User: How does a small helical protein hold a surface that is mostly greasy, yet has acidic and basic side chains around it? The target is a Dabb family protein from Anaerolineae, and the binder is an 89-residue minibinder.
Target sequence: MIRHVVLLKFKPEASAAERDDLVKMLGQLAHDVETVRELSVGVDFDGSARACDLALIVDFDDREGLNTYAVHPMHIPVKKRIGELCEGVYVVDYELA
Starting binder sequence: MSKSEFERLMNFVRNVFVDLLKEEDDPEFLANAYVNHVMYVRRKAGRSEELRKLAEKFEAELMNILKKDGRFARVAELAEEKMAKVRAQ

The two are predicted to dock like this:
């Protein structure tokens, strides 16, 4: 089992509507990418000095599933949109026991 | 899925692939993307004979894009190898 963790910080110029749309696009990946076993997207509620704005957590059965996700035609445009709206993108990929 | 919806899907996936060719240099990554995109479109065709024929043309179209540009010769080679393995299973 592979867990893919992404923390995002929006650019200041990303509008509330654009932010909401990205959250929806991230959530839709669970339905569009066949190798996604579990997906969670959540918006930070505290806004502390060290906080990011949102988290995406995606589980795959194995590294092949993660690789399929990385190249998937439904994911690639979402990754591009992240690059347009976000100034911070932080990723950890690890194996679950 | 209607034929017009399927043609829009194929156009969308083609555009994603073409853009990826402009932004990515890793031949292994690009070959994996080719296989994934072709198989995604094939799965969306379902049991419709008409849509399956369009998916076959889509596969050939993407391979032709790779072969027409010498920069992607290695990608085309890897993609054919990977597709052969998929078909054998």
């Amino acid at each position: 089992m592979i867990r893919h963790v992404v923390l995002l910080k929006f650019k200041p110029e990303a509008s509330a509507a654009e932010r909401d749309d990205l959250v929806k696009m991230l959530g839709q990946l669970a339905h569009d990418v066949e190798t996604v076993r579990e997906l969670s997207v959540g918006v930070d509620f505290d806004g502390s000095a060290r906080a990011c704005d949102l988290a995406l957590i995606v589980d795959f059965d194995d590294r092949e599933g993660l690789n399929t996700y990385a190249v998937h035609p439904m994911h690639i445009p979402v990754k591009k949109r992240i690059g347009e709206l976000c100034e911070g993108v932080y990723v950890v990929d690890y194996e679950l026991a | 899925m209607s034929k017009s919806e399927f043609e829009r899907l194929m156009n969308f996936v083609r555009n994603v692939f073409v853009d990826l060719l402009k932004e990515e240099d890793d031949p292994e990554f690009l070959a994996n993307a080719y296989v994934n995109h072709v198989m995604y479109v094939r799965r969306k065709a379902g049991r419709s004979e008409e849509l399956r024929k369009l998916a076959e043309k889509f596969e050939a179209e993407l391979m032709n894009i790779l072969k027409k540009d010498g920069r992607f010769a290695r990608v085309a080679e890897l993609a054919e190898e990977k597709m052969a393995k998929v078909r054998a299973q």

Reply: It has to bury nonpolar side chains while giving the charges suitable partners. On the target, A70, V71, P73, M74, I76 and P77 offer the greasy surface, while D32, E34 and K80 bring charge. The binder answers with two helices. From helix 1, F12 touches M74, V13 touches P73, V16 meets I76 and P77, and L20 reaches I76. From helix 2, F29, A33 and N36 lie against V71, H37 hydrogen-bonds to V71's backbone, Y40 covers H72, P73 and M74, and R43 forms a salt bridge with E34. All of this, outcomes included, is a structure prediction model's view of the interface; nothing here was measured in a lab.

User: Take H37F and Y40K, both on the binder's helix 2. What's their effect on binding to the target?

Reply: Negative, and by a large predicted margin, so the starting design remains the working design. H37 had its hydrogen bond to V71's backbone and contact with P73; Y40 lay over H72, P73 and M74. The model can't place the candidate reliably, so the new contacts can't be read. One likely factor is that phenylalanine cannot make histidine's hydrogen bond, but the two mutations aren't separated.

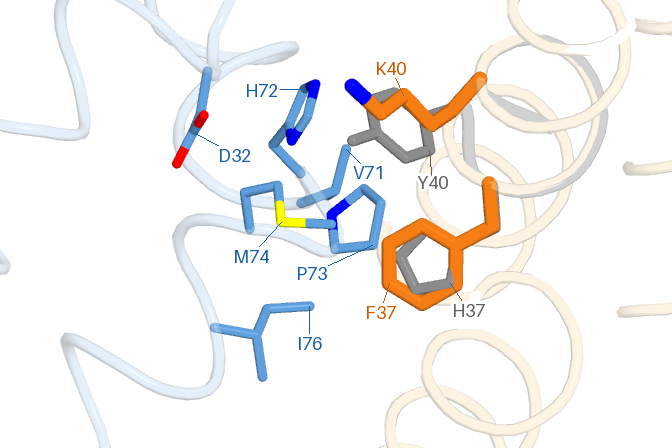
H37F and Y40K laid onto the earlier design's pose, near V71, H72, P73 and M74, with old side chains gray, new ones orange and target residues blue. These views use one predicted model apiece and draw its polar contacts as dashes; the text follows the consensus of the predictions, so the two can differ.

User: Next, L20A on helix 1 with A73R on helix 4. Is binding better after these mutations, or not?

Reply: Better, yes, according to the prediction, and this candidate becomes the working design. L20 rested on the target's I76, and A20 only just reaches it. Residue 73 has no steady target contact before or after. Elsewhere, the binder's E24 gains a salt bridge with K79, while Y40 loses M74. Perhaps the smaller alanine relieves crowding near I76, though A73R could also contribute.

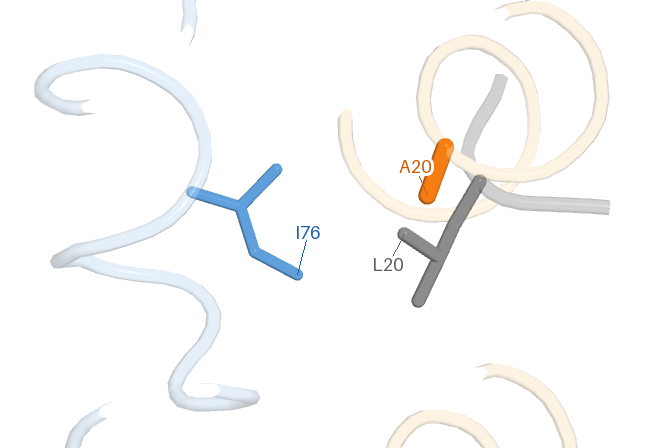
L20A beside the target's I76.

User: Could you check whether V13I on helix 1 and H37Y on helix 2 give the target a stronger partner than the working design?

Reply: No, a much weaker one is predicted, and the working design stays. V13 touched P73; H37 touched P73 too and hydrogen-bonded to V71's backbone. With the pair changed, the model finds no dependable placement. Both new side chains are larger, so crowding is a plausible cause, but which one matters more is unknown.

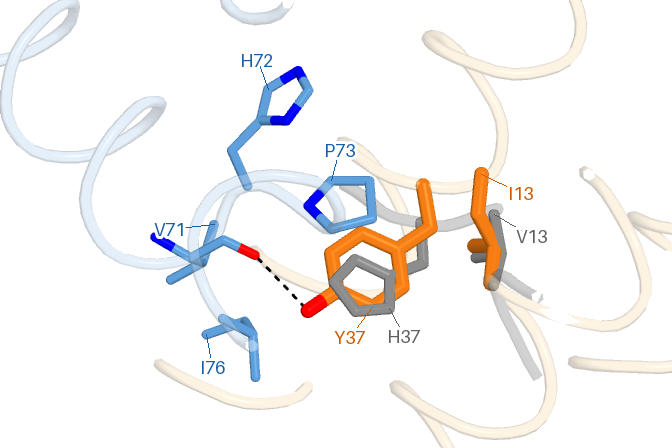
V13I and H37Y near the target's V71, H72, P73 and I76.

User: Might a candidate with F12I and A20G, both on helix 1, be expected to bind the target more poorly?

Reply: Yes, much poorer binding is expected, and the working design is kept. F12 covered M74, while A20 made only slight contact with I76. The predicted placement is now too uncertain to interpret. Isoleucine lacks phenylalanine's aromatic ring, which may weaken the hold on M74; glycine may also matter, by making the helix more flexible.

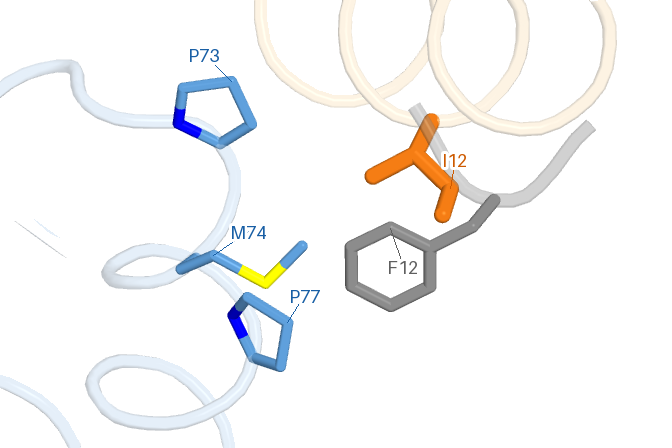
F12I near the target's P73, M74 and P77.

User: Do A33G and N36R, both on helix 2, bring about stronger binding than that of the working design?

Reply: No, binding weakens greatly in the prediction, so neither mutation is carried forward. A33 and N36 both lay against V71, and neither replacement has a trustworthy modelled position. Arginine puts a long, charged side chain where a smaller neutral one met a nonpolar residue, a plausible mismatch, although A33G may share the blame.

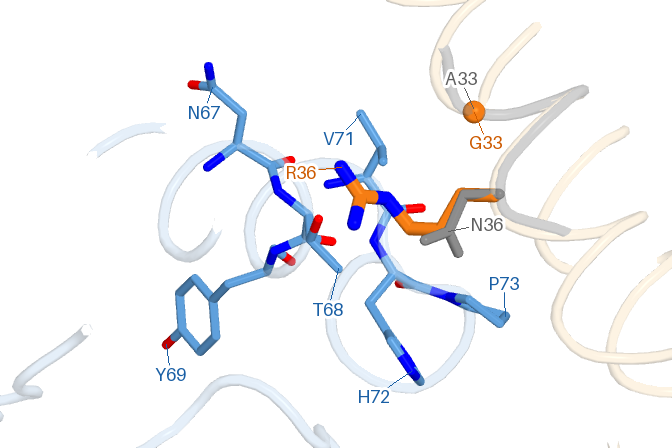
A33G and N36R laid onto the earlier design's pose, near T68, V71, H72 and P73.

User: Does binding survive V16T on helix 1 together with A33V on helix 2 intact?

Reply: No, it is predicted to weaken, though less drastically, and the working design is unchanged. V16 touched P73, I76 and P77; T16 keeps the last two but loses P73. V33 still meets V71, as A33 did, and F12 gains P77. Threonine's polar hydroxyl may suit this greasy patch less well, but A33V can't be excluded as a cause.

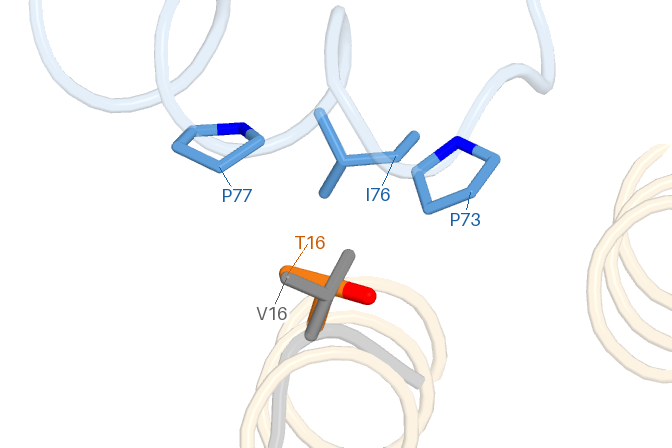
V16T near the target's P73, I76 and P77.

User: What's the effect of F12W on helix 1 and N36L on helix 2?

Reply: Negative, again by a large predicted margin; the working design stands. F12 had been on M74 and N36 on V71, and the model offers no reliable arrangement for their replacements. Tryptophan is aromatic like phenylalanine but bulkier, so it may not fit. N36L also removes a polar group, and the two effects can't be told apart.

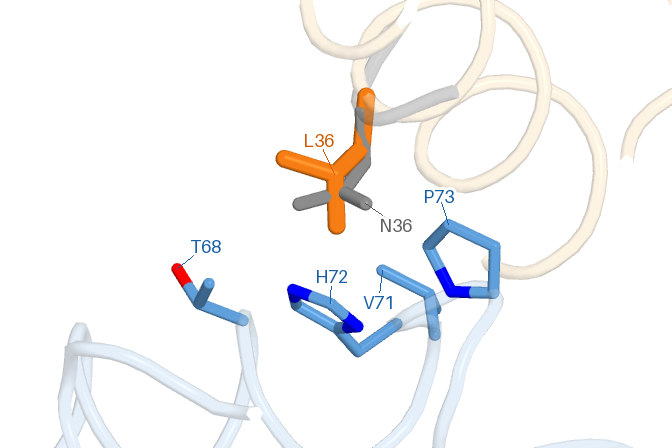
N36L near the target's T68, V71, H72 and P73.

User: Is binding better after D19P on helix 1 and N36Y on helix 2, or not?

Reply: Not. It's predicted to be worse, and the working design remains. Y36 gains a good deal: hydrogen bonds to E34 and H72, plus contact with T68, V71, H72 and P73, where N36 had only V71. But P19 cannot keep D19's salt bridge with K80, even though E23 now pairs with that lysine. V13 also loses P73, and R43 loses E34. Proline tends to disrupt helices, which may outweigh the tyrosine's gains.

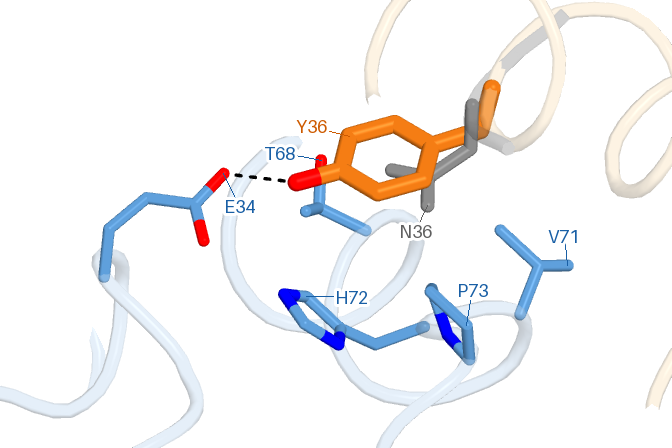
N36Y near the target's E34, T68, V71, H72 and P73.

User: Could you also check whether V13F on helix 1 and A33W on helix 2 make a stronger partner for the target?

Reply: No, a far weaker one is predicted, and the working design is retained. V13 met P73 and A33 met V71, but the candidate has no pose the model trusts. Both mutations put a large aromatic ring in place of a small side chain, so overcrowding is the likeliest reading.

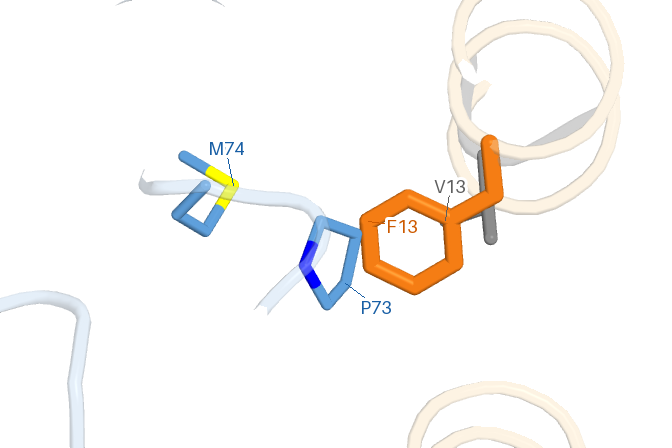
V13F laid onto the earlier design's pose, near the target's P73 and M74.

User: Might V16M on helix 1 with N32V on helix 2 be expected to bind more poorly?

Reply: Yes, much more poorly by prediction, so the working design carries on. V16 touched P73, I76 and P77, and N32 grazed V71; neither new contact can be read with confidence. Methionine is nonpolar like valine, so greasiness alone evidently doesn't secure this pair of mutations. Its greater length may be awkward, but N32V is an equally open suspect.

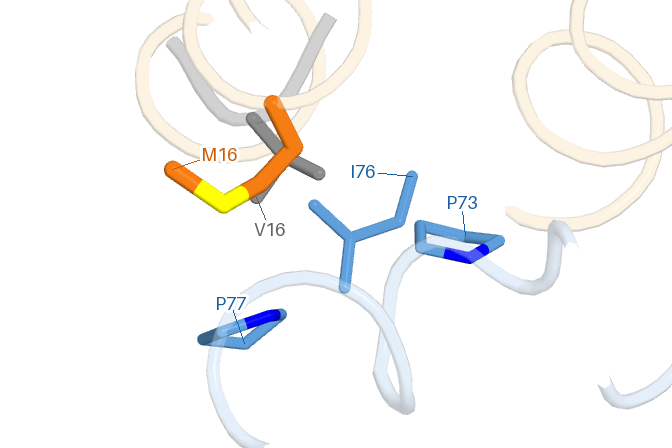
V16M near the target's P73, I76 and P77.

User: Do K22E on helix 1 and E77I on helix 4 bring about stronger binding than that of the working design?

Reply: No; predicted binding matches it, and the working design is left as it was. Neither position has a steady target contact before or after, which fits the flat result. E23 does gain a salt bridge with the target's K80, but with no visible benefit overall.

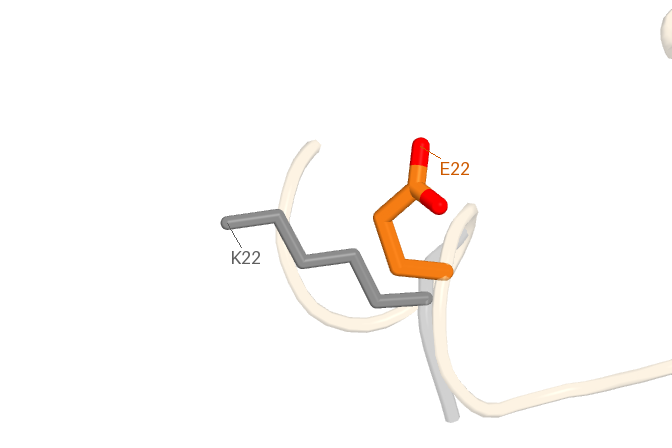
K22E, with no target residue close enough to be drawn.

User: Does binding survive A20L on helix 1 and E24D in the nearby loop intact?

Reply: No, it weakens in the prediction, and the working design keeps A20 and E24. L20 regains firm contact with I76, and Y40 regains M74, yet the candidate is worse. D24 loses E24's salt bridge with K79. Aspartate has the same charge but is shorter, so it may not reach; the restored leucine could equally be at fault.

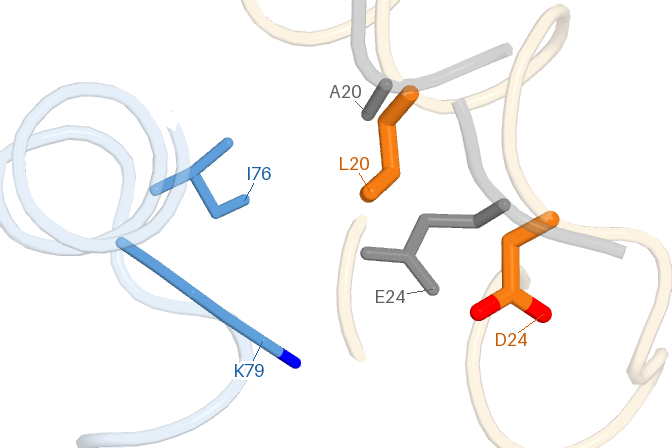
A20L and E24D near the target's I76 and K79.

User: What about E24T in that loop with N32Q on helix 2: what's the effect?

Reply: Negative, with a large predicted loss, and the working design holds. Q32 touches V71 more firmly than N32 did, N36 gains a hydrogen bond to T68's backbone, and Y40 gains M74. Against that, T24 loses the salt bridge with K79, as expected of an uncharged side chain. H37 also loses its hydrogen bond to V71's backbone, A33 loses V71 and F29 loses A70. The contacts don't show which mutation starts this.

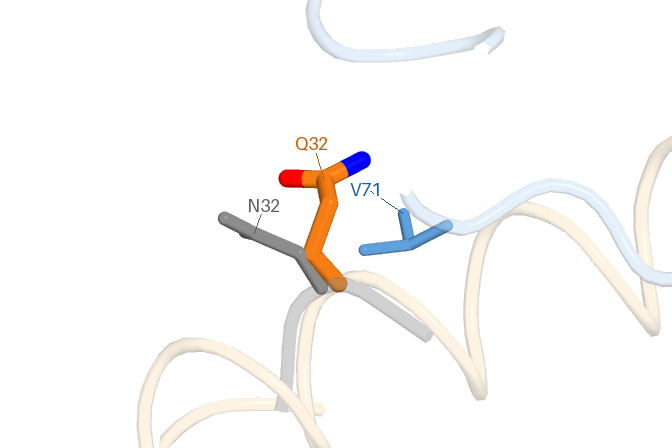
N32Q near the target's V71.

User: Is binding better after V16F and A20Y, both on helix 1, or not?

Reply: Not. It's predicted to be far worse, and the working design stays put. V16 lay on P73, I76 and P77, with A20 just reaching I76. The model cannot settle the candidate against the target. Two bulky aromatic side chains probably crowd this stretch, though their separate effects are unknown.

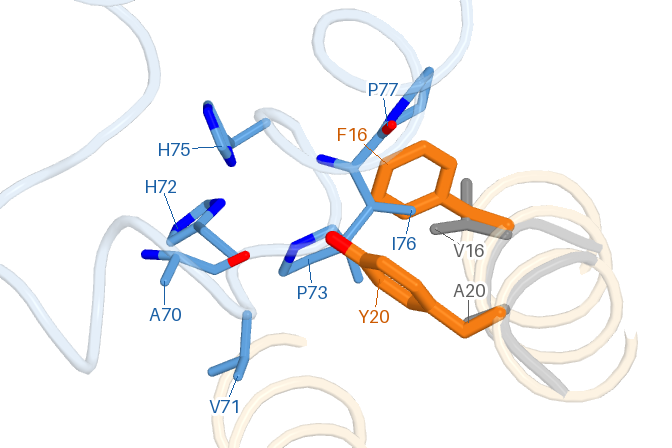
V16F and A20Y laid onto the earlier design's pose, near V71, P73, I76 and P77.

User: Would N36Q and M39L, both on helix 2, give the target a stronger partner than the working design?

Reply: Yes, a stronger partner is predicted, and this candidate becomes the working design. Q36 touches T68 as well as V71, where N36 had V71 alone. Residue 39 has no steady target contact either way. E23 gains a salt bridge with K80 and Y40 gains M74, while E24 loses K79, F29 loses A70 and A33 loses V71. Glutamine keeps asparagine's polar amide on a longer side chain, which may explain the added reach, but M39L could contribute too.

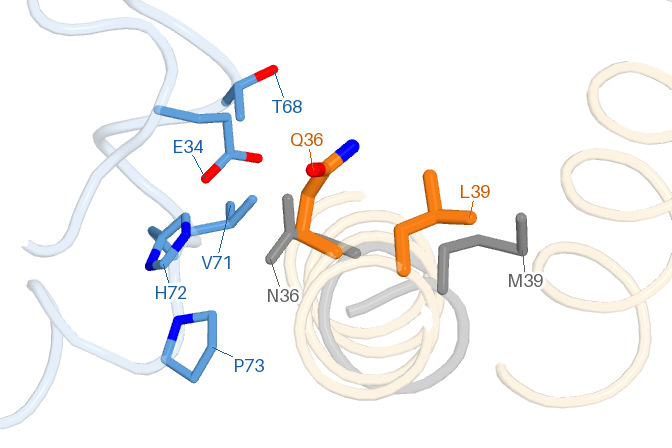
N36Q and M39L near the target's E34, T68, V71, H72 and P73.

User: Might N32V and Y40I, both on helix 2, be expected to make the working design bind more poorly?

Reply: Yes, much poorer binding is expected, and neither mutation is kept. N32 touched V71, and Y40 covered H72, P73 and M74; the candidate's own contacts are too uncertain to read. Isoleucine is greasy but has neither tyrosine's ring nor its hydroxyl, a plausible loss here, with N32V as a possible accomplice.

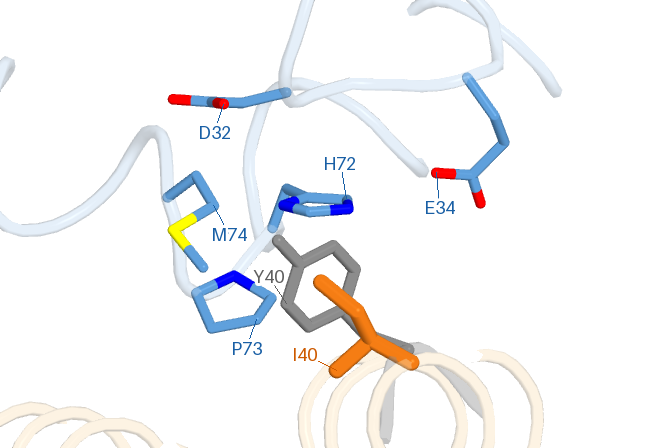
Y40I near the target's D32, E34, H72, P73 and M74.

User: So which design is the overall best, and how does it compare with the start?

Reply: It is the working design carrying L20A, A73R, N36Q and M39L, predicted to be far better than the start, with a confident modelled interface.
Final binder sequence: MSKSEFERLMNFVRNVFVDALKEEDDPEFLANAYVQHVLYVRRKAGRSEELRKLAEKFEAELMNILKKDGRFRRVAELAEEKMAKVRAQ

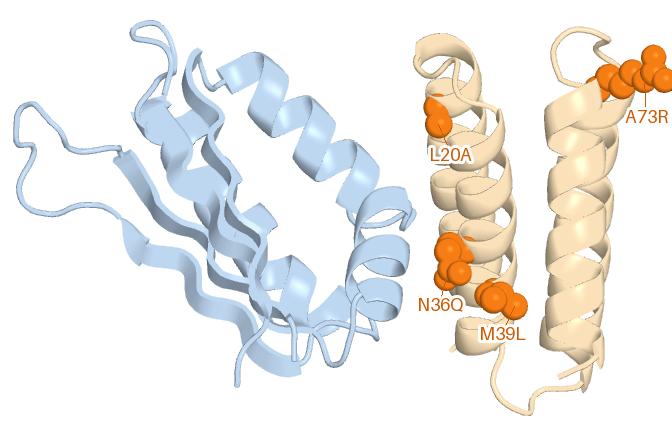
The whole final complex, with the target pale blue, the binder pale orange, and the side chains that differ from the start as orange spheres.

User: What does this target want from a binder, then?

Reply: On helix 1, the predictions favor phenylalanine at F12 for M74, and valine at V13 for P73 and at V16 for P73, I76 and P77. Every replacement tried at these positions sits in a weaker candidate, whether bulkier or, at F12 and V16, smaller or more polar. Position 20 seems to suit alanine: leucine, glycine and tyrosine all appear in weaker company.

On helix 2, they favor keeping F29 and N32 against V71, H37 against P73, and Y40 across H72, P73 and M74. H37's hydrogen bond isn't among the final contacts, so its importance is uncertain. A33 is best left small, but not reduced to glycine. At position 36, a neutral, polar glutamine touching T68 and V71 looks best; arginine, leucine and tyrosine all come with losses.

For charge, acidic E23 pairs with K80 and basic R43 with E34. E24's pairing with K79 appears helpful but not essential, since the final design does without it.

What to avoid is oversized side chains in the helix 1 contacts, proline within that helix, and counting contacts as proof of strength. Most mutations were tested in pairs, so these remain predicted preferences rather than isolated effects.